Substitutions in a nanobody against an Actinomycetes IclR-ED domain-containing protein

Target, an IclR-ED domain-containing protein from Actinomycetes (possibly one domain of it): MRIEEGDKDGSGQDKRSAGVRSMNSVLSTLRVFEEVALRQPIGVSELSRVTHIPKSSVQRCLVTLQQAGWLRVVDPEHARWGVTMKALALGLRGAGEQDLREVAGPVIKRLAAETDETVHLGLRDGEDYVVVAREDSTHVVRVFLDIGTRLPLQATSAGVAIMAHLEAAEVDQLLRRELQEFAEFPMPDADELRQEIARTAERGYALNISSSWYRPHVSSIAAVVTNSAEQPIAALTLSMPEIRYDSAREKNLAQSVIAAADEISRLISSS

Starting nanobody, numbered sequentially along the chain: QVQLQESGGGLVQPGGSLRLSCAASGTLDDFAFLGWYRQAPGKERELVASILGETTTYYAESVEGRFTISRDNVKNTLYLQMNSLKPEDTAMYYCRDSIYDSWGQGTQVTVSS

Here is the predicted structure of the unmutated complex.
């Protein structure tokens, strides 16, 4: 007796064979969530274009995220979506015993007032630096990054400041990361980065003068923020247009950034 | 993907009621974001009501409490029940599927004594 069973699959997707493997539908859904967070308010068509996910699949992701409380329709007229406060609330619960942003607020305001240049505070998150607080310069021409901006550690003076406080093996692991085309400018090679990390460790602050590897014509000075275990968890960055940077100011600016970063480190350790 | 066709418009007196229907040429997705829009002469097209999936509804302030949007998945049809109609509700009414940006041809609603 011969039986033809229907489960062939050339074109058929074998969903059961992916037992312990990642679930593609979950990955797609999280990617849609991240794109909404970055681009909100945003609709299905633009999400489909930027994610390369078909419109019907994007819509299913959006409805799923809305049912789970992560997204909502913020512009019903244009069918555009945005994030709810759930992500922020959960992130604040995961910030540990003390909210770094709350502790750092007064310190970064003073630093910005003293220097009248933009101050960023960002966290290390794995191989990336994530901006979590900012105090803008009062200058009409100024530089800044939006809160939530995520950049590779090796692409920023803040990341170099963090890496200068890591063990060599961990730095080597981080520098093996291959970046896709990142901005319009070439990334420095691993040997160049190791030299800059070493200089940063010796002088106590990181510099990026006149040229950022991701953003040209910006000069920055960064200092690390450590927790009570002396782990480099964040960095404080002073950023300015290159035309306002003067090497004669470097030591004074660096002293201000280091003092502010040390104050933040002490505050999060004593609470 | 699906073609939409409105019906149910017409002439009605102030205070009256109408029920608009939007028939789809195929199966409407259960997660679809469907809506009714209207355009009065000389004005921009505006949202009247929309329904996300089967449960989440949105209404323009000018129609809330008077209009009800619903869908019938067996018939693949979107409805707009319009009660307590006012002259300012006079417009061409359009059905839309926001996933594919698909529009019907419209049905005229005229409220006048």
């Amino acid at each position: 007796m011969r039986i033809e069973e229907g489960d062939k699959d050339g074109s058929g997707q074998d969903k059961r064979s992916a037992g312990v493997r990642s679930m593609n539908s979950v990955l797609s859904t999280l990617r849609v969530f991240e794109e909404v967070a970055l681009r909100q308010p945003i609709g299905v068509s633009e999400l489909s274009r930027v994610t390369h996910i078909p419109k019907s699949s994007v819509q299913r992701c959006l409805v799923t995220l809305q049912q789970a409380g992560w997204l909502r329709v913020v512009d019903p007229e244009h069918a555009r979506w945005g994030v709810t406060m759930k992500a922020l609330a959960l992130g604040l619960r995961g910030a540990g015993e003390q909210d770094l942003r709350e502790v750092a607020g007064p310190v970064i305001k003073r630093l910005a007032a003293e220097t009248d240049e933009t101050v960023h505070l960002g966290l290390r998150d794995g191989e990336d630096y994530v901006v979590v607080a900012r105090e803008d310069s009062t200058h009409v021409v100024r530089v800044f990054l939006d809160i939530g901006t995520r950049l590779p550690l090796q692409a920023t003076s803040a990341g170099v400041a963090i890496m200068a406080h890591l063990e060599a093996a961990e730095v080597d692991q981080l520098l093996r990361r291959e970046l896709q085309e990142f901005a319009e400018f070439p990334m420095p090679d691993a040997d160049e980065l190791r030299q800059e990390i070493a200089r940063t460790a010796e002088r106590g602050y990181a510099l990026n003068i006149s040229s950022s590897w991701y953003r040209p014509h910006v000069s920055s000075i960064a200092a690390v923020v450590t927790n009570s275990a002396e782990q480099p968890i964040a960095a404080l960055t002073l950023s300015m247009p290159e035309i306002r940077y003067d090497s004669a100011r470097e030591k004074n600016l660096a002293q201000s950034v280091i003092a502010a970063a040390d104050e933040i480190s002490r505050l999060i350790s004593s609470s | 993907q699906v073609q939409l066709q409105e019906s149910g418009g017409g002439l009605v007196q102030p205070g009256g009621s109408l029920r608009l229907s939007c028939a789809a040429s195929g199966t409407l997705d259960d997660f679809a974001f469907l809506g009714w829009y209207r355009q009065a002469p000389g004005k921009e097209r505006e949202l009247v009501a929309s329904i996300l999936g089967e449960t989440t509804t949105y209404y323009a302030e000018s129609v809330e409490g008077r209009f009800t949007i619903s869908r019938d998945n067996v018939k693949n049809t979107l409805y707009l029940q319009m009660n307590s109609l006012k002259p300012e509700d006079t417009a061409m009414y359009y059905c839309r599927d926001s996933i594919y940006d698909s529009w019907g041809q419209g049905t005229q609603v005229t409220v006048s004594s």

All structures and binding effects described here were computed, and none was measured.

Trial 1. Phe31Ala+Tyr58Asn came out far behind the starting design in the prediction. In CDR1, Phe31 had lain against the target's helical residues Ser56, Gln59, Arg60 and Val63, with a backbone hydrogen bond to Gln59. In CDR2, Tyr58 had covered the target's Val73 and Pro76. The variant could not be placed reliably on the target. Removing both rings probably cost too much buried surface, though the share of each is unknown.

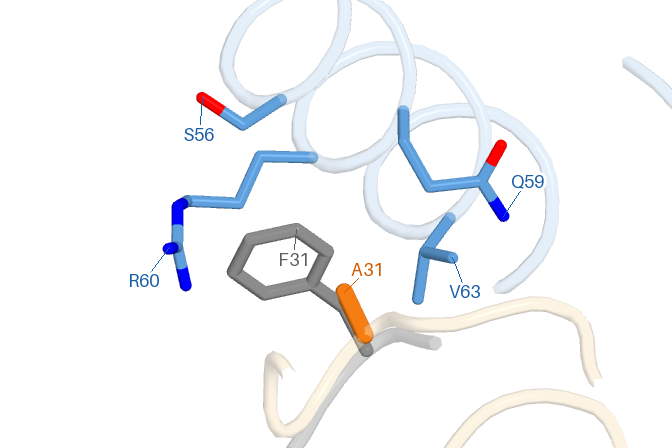
Phe31Ala is shown with the old side chain in gray, the new one in orange, and the target's Ser56, Gln59, Arg60 and Val63 in blue. In every panel, a dashed line is a polar contact in that particular model; a bond that most other predictions lack is treated as absent in the text.

Trial 2. With Phe33Leu+Tyr100Ala, predicted affinity decreased sharply. Phe33, in CDR1, had rested on the target's strand residues Val73 and Ala79, while Tyr100, in CDR3, only grazed the target's Ser56. No dependable binding mode emerged. Leucine is hydrophobic but lacks a broad, flat face, which may matter against these small side chains, although the loss of the tyrosine could also have contributed.

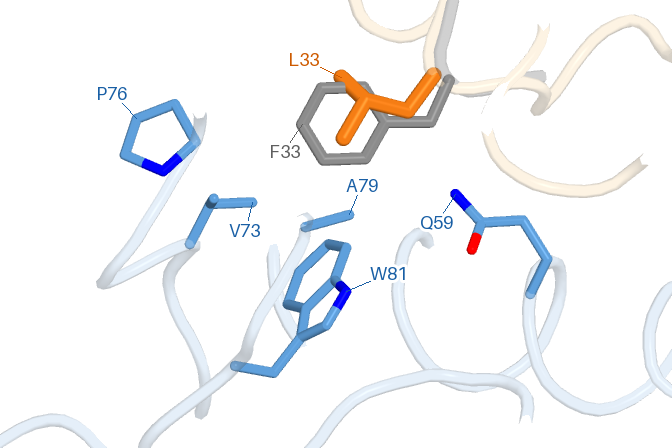
Phe33Leu is shown with the target's Gln59, Val73, Pro76, Ala79 and Trp81.

Trial 3. Asp30Ala+Phe33Ile was predicted to bind much more weakly, and its position on the target was uncertain. Asp30, in CDR1, had made no lasting contact, so suspicion falls on Phe33 and its fit against the target's Val73 and Ala79. A second aliphatic replacement had now fared poorly there, suggesting a need for the ring, though neither was tested alone.

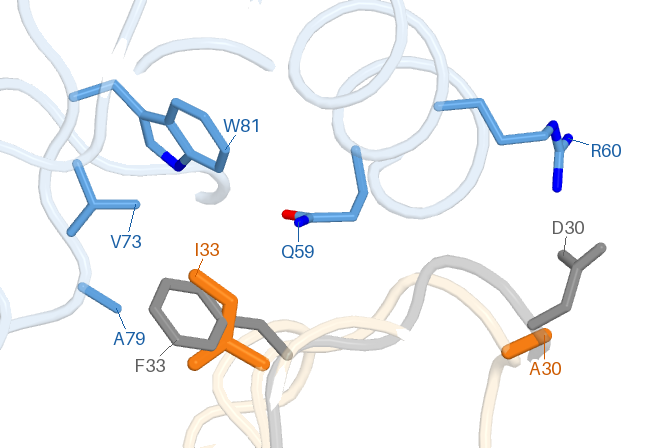
Phe33Ile and Asp30Ala are shown with the target's Gln59, Arg60, Val73, Ala79 and Trp81.

Trial 4. Asp30Glu+Ile99Glu was predicted to destabilize the complex greatly. The first substitution merely lengthened an acid that had no steady partner. The second put a charge in CDR3 where Ile99 had leaned on the target's Lys55 and Gln59. Glutamate beside lysine may look attractive, but the isoleucine probably used the nonpolar stems of those side chains, where burying a charge is costly. The modelling settled on no clear arrangement.

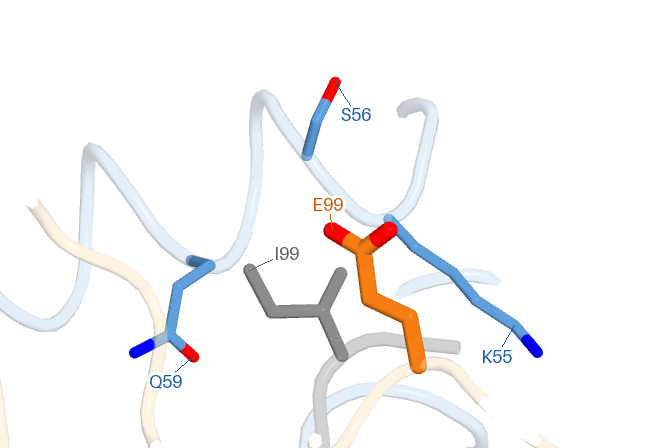
Ile99Glu is shown near the target's Lys55, Ser56 and Gln59, with the variant laid onto the earlier design's pose.

Trial 5. Ala32Gln+Ile99Glu fell far behind in the prediction and gave no trustworthy model of the complex. Ala32, in CDR1, had only brushed the target's Gln59, and the larger glutamine may have been hard to accommodate. Glu99 was common to this trial and the last, however, making the loss of a nonpolar side chain beside the target's Lys55 and Gln59 the simpler explanation.

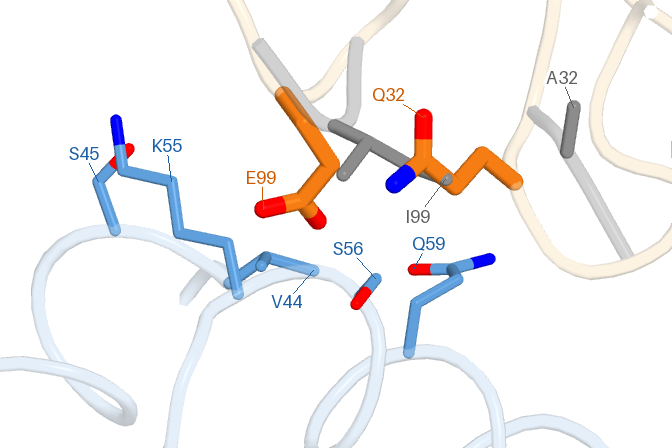
Ile99Glu and Ala32Gln are shown near the target's Val44, Ser45, Lys55, Ser56 and Gln59, with the variant overlaid on the earlier design's pose.

Trial 6. Ser98Met+Tyr100Phe came out ahead in the prediction and became the running best. In CDR3, Ser98 had scarcely reached the target's Ala79, whereas the longer methionine settled against it. Phe100 lay along the target's Lys55, replacing the tyrosine's faint contact with Ser56, while the binder's Ile99 gave up its own contact with Lys55. Both substitutions traded a hydroxyl-bearing residue for a more hydrophobic one, and either or both may have helped by burying nonpolar surface.

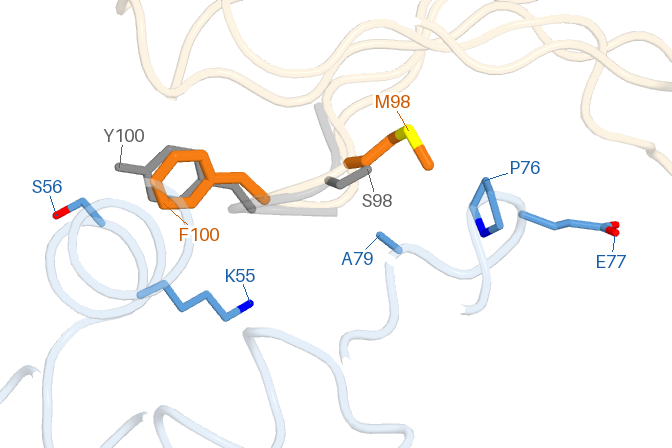
Ser98Met and Tyr100Phe are shown with the target's Lys55, Ser56, Pro76, Glu77 and Ala79.

Trial 7. Gly53Thr+Ile99Leu was predicted to bind more weakly than the running best. In CDR2, Gly53 had lacked a steady partner, but threonine met the target's Val63, Gln66 and Trp81 and hydrogen-bonded to Gln66. Leu99 kept the isoleucine's contact with the target's Gln59, reached Val44 and formed a backbone hydrogen bond to Lys55. The binder also shifted, giving its Leu52 a backbone hydrogen bond to Gln59 and contacts with Pro76 and Ala79. In exchange, its Phe33 left Val73, its framework Leu47 left Pro76, and its framework Tyr37 lost a hydrogen bond to the Glu77 backbone. These losses may have outweighed the gains, and neither substitution was kept.

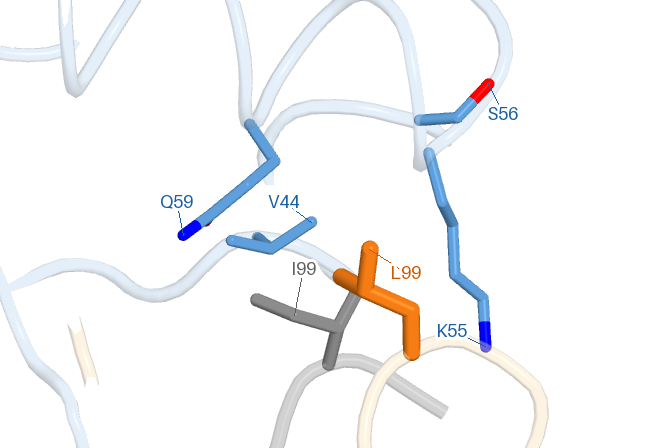
Ile99Leu is shown with the target's Val44, Lys55, Ser56 and Gln59.

Trial 8. With Leu52Ile+Gly53Thr, predicted affinity increased, and both substitutions were carried forward. Leu52 had touched the target's Trp81, whereas Ile52 sat against Val73, Pro76 and Ala79 and made a backbone hydrogen bond to Gln59. Thr53 filled the space beside Val63 and Trp81 and hydrogen-bonded to Gln66, a mixed site suited to its methyl and hydroxyl groups. The binder shifted, losing the same Phe33, Tyr37 and Leu47 contacts as in trial 7. This time its Asp29 gained a salt bridge to the target's Arg60, its Thr56 reached Val73, and its Tyr58 reached Glu77. Since Thr53 appeared in both trials, its value probably depends on the residues that accompany it.

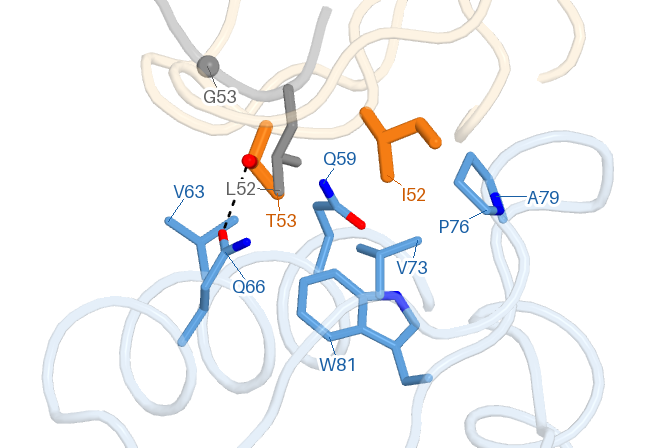
Leu52Ile and Gly53Thr are shown with the target's Gln59, Val63, Gln66, Val73, Pro76, Ala79 and Trp81.

Trial 9. Leu28Ile+Ile99Leu was predicted to stabilize the complex, and the variant became the running best. Position 28, in CDR1, had no persistent target contact before or after. Leu99 retained the isoleucine's contacts with the target's Val44, Lys55 and Gln59 and its backbone hydrogen bond to Lys55, dropping only Ser56. The contacts do not explain the gain. Ile99Leu had been part of a setback in trial 7, so leucine cannot be assumed to be better in every setting.

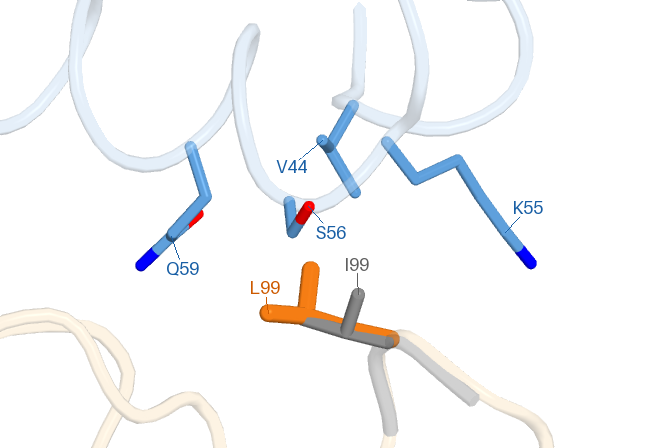
Ile99Leu is shown beside the target's Val44, Lys55, Ser56 and Gln59.

Trial 10. Thr56Val+Tyr58Ala was predicted to bind far more weakly. In CDR2, Val56 preserved the threonine's contact with the target's Val73 but had no hydroxyl to continue the hydrogen bond to Gln66. Ala58 still touched the target's Pro76 but, unlike tyrosine, fell short of Glu77. The binder's Asp101 gained a salt bridge to Lys55, which apparently did not make up for the missing hydroxyl and ring.

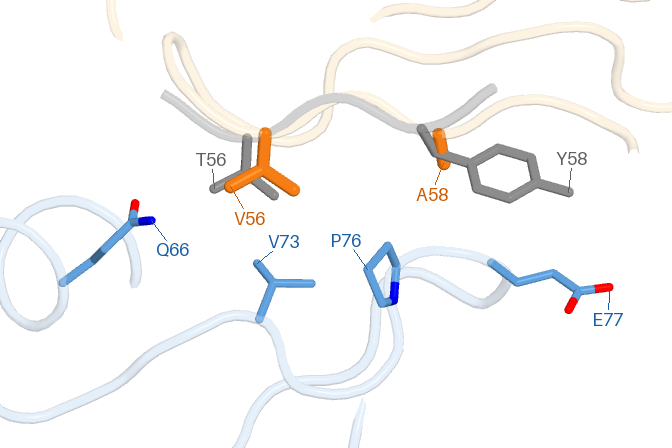
Thr56Val and Tyr58Ala are shown with the target's Gln66, Val73, Pro76 and Glu77.

Trial 11. Phe33Trp+Thr53Gly brought a large decrease in predicted affinity. Phe33 had by now been touching the target's Val44 and Ala79, and the bulkier tryptophan kept only Ala79. Returning to glycine at 53 removed the contacts with the target's Val63, Gln66 and Trp81, including the hydrogen bond. The binder's Ile52 picked up Trp81 but lost Val73, Pro76 and its backbone bond to Gln59. An oversized ring, an emptied site or both may have unsettled CDR2.

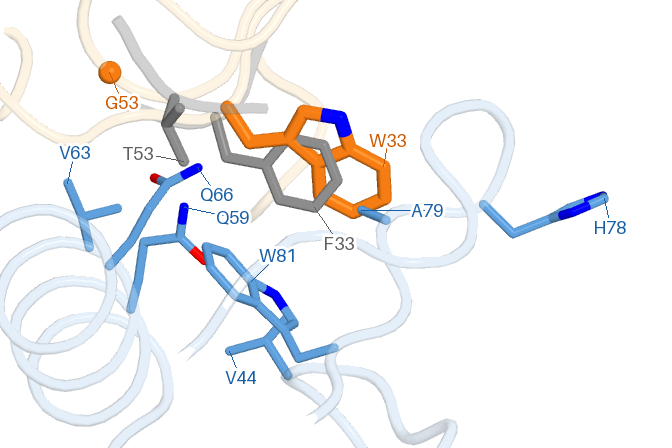
Phe33Trp and Thr53Gly are shown with the target's Val44, Gln59, Val63, Gln66, His78, Ala79 and Trp81.

Trial 12. Ile52Val+Tyr58Gly came out far behind in the prediction, with no well-defined placement on the target. Ile52 had fitted against the target's Val73, Pro76 and Ala79, and Tyr58 against the loop residues Pro76 and Glu77. Valine is one carbon smaller than isoleucine, and glycine removes the side chain while loosening the backbone. Together they probably left this patch poorly covered.

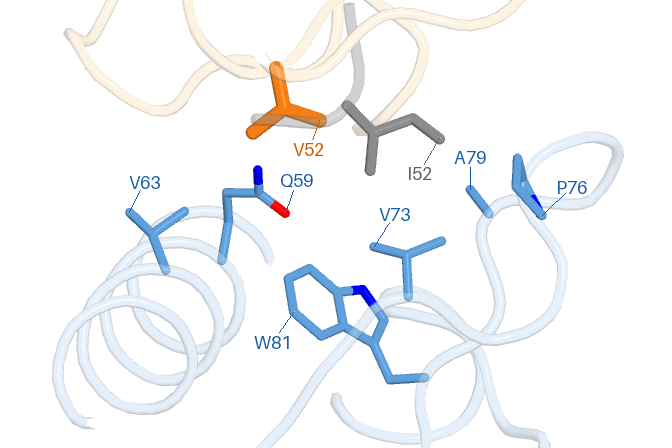
Ile52Val is shown near the target's Gln59, Val63, Val73, Pro76, Ala79 and Trp81, with the variant laid onto the earlier design's pose.

Trial 13. With Asp30Ala+Tyr58His, predicted affinity decreased. Ala30 skimmed the target's Val63 just as the aspartate had, and His58 kept the tyrosine's contacts with Pro76 and Glu77, so the contacts offer no clear cause. The smaller, more polar ring may cover proline less well. Still, the setback was milder than those involving asparagine, alanine or glycine at 58, consistent with a preference for an aromatic residue.

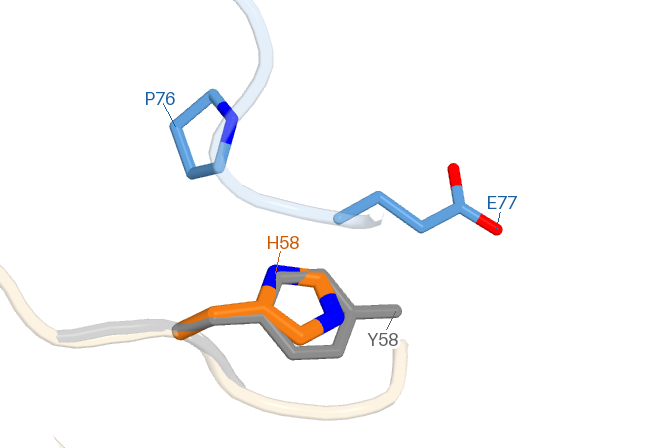
Tyr58His is shown with the target's Pro76 and Glu77.

Trial 14. Phe31Glu+Ile52Asn was predicted to destabilize the complex severely, leaving no credible binding mode. Phe31 had lain against the target's Arg60 and Val63, Ile52 against Val73, Pro76 and Ala79, and both had made backbone hydrogen bonds to Gln59. Polar replacements could in principle keep those bonds, but probably could not supply the nonpolar packing around them, even with Arg60 available as a partner for glutamate.

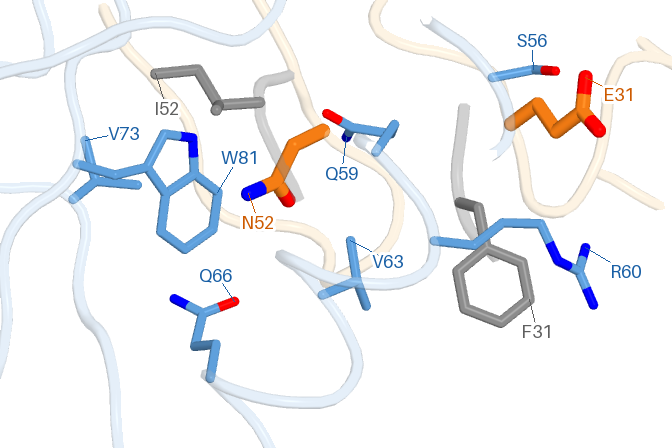
Ile52Asn and Phe31Glu are shown near the target's Ser56, Gln59, Arg60, Val63, Gln66, Val73 and Trp81, with the variant overlaid on the earlier design's pose.

The best design overall came from trial 9 and carried Leu28Ile+Leu52Ile+Gly53Thr+Ser98Met+Ile99Leu+Tyr100Phe. It came out far ahead of the start in the prediction, with moderate confidence in its modelled interface.

Final nanobody: QVQLQESGGGLVQPGGSLRLSCAASGTIDDFAFLGWYRQAPGKERELVASIITETTTYYAESVEGRFTISRDNVKNTLYLQMNSLKPEDTAMYYCRDMLFDSWGQGTQVTVSS

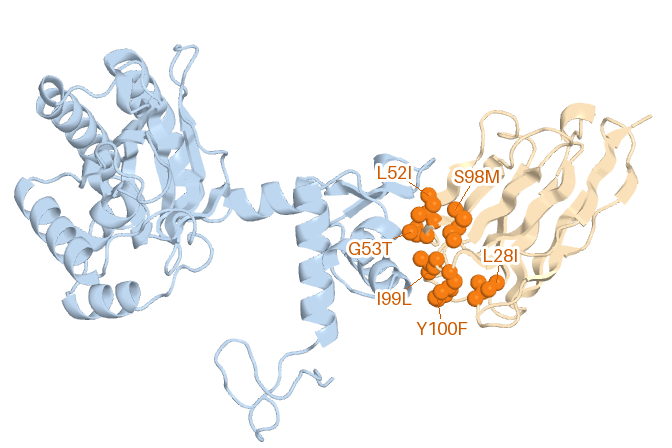
The whole final complex is shown with the target in pale blue, the binder in pale orange, and the side chains that differ from the start as orange spheres.

For this target, the predictions favored hydrophobic coverage supported by well-placed polar groups. In the binder's CDR1, that meant phenylalanine at 31 against the target's Arg60 and Val63, phenylalanine at 33 against Val44 and Ala79, and an acid at 29 paired with Arg60. In CDR2, it meant isoleucine at 52 over the target's Val73, Pro76 and Ala79, threonines at 53 and 56 hydrogen-bonding to Gln66, and tyrosine at 58 over Pro76 and Glu77. In CDR3, it meant a branched nonpolar residue at 99 beside the target's Val44, Lys55 and Gln59, with methionine at 98 and phenylalanine at 100. The backbones of binder residues 31 and 52 bonded to Gln59, and that of 99 to Lys55.

The predictions disfavored charged or polar replacements at 31, 52 and 99, smaller side chains at 31, 52 and 58, aliphatic or larger residues at 33, and loss of the hydroxyls at 53 and 56. Every substitution was tried in a pair, so these preferences are inferences about combinations and are less certain for any single position.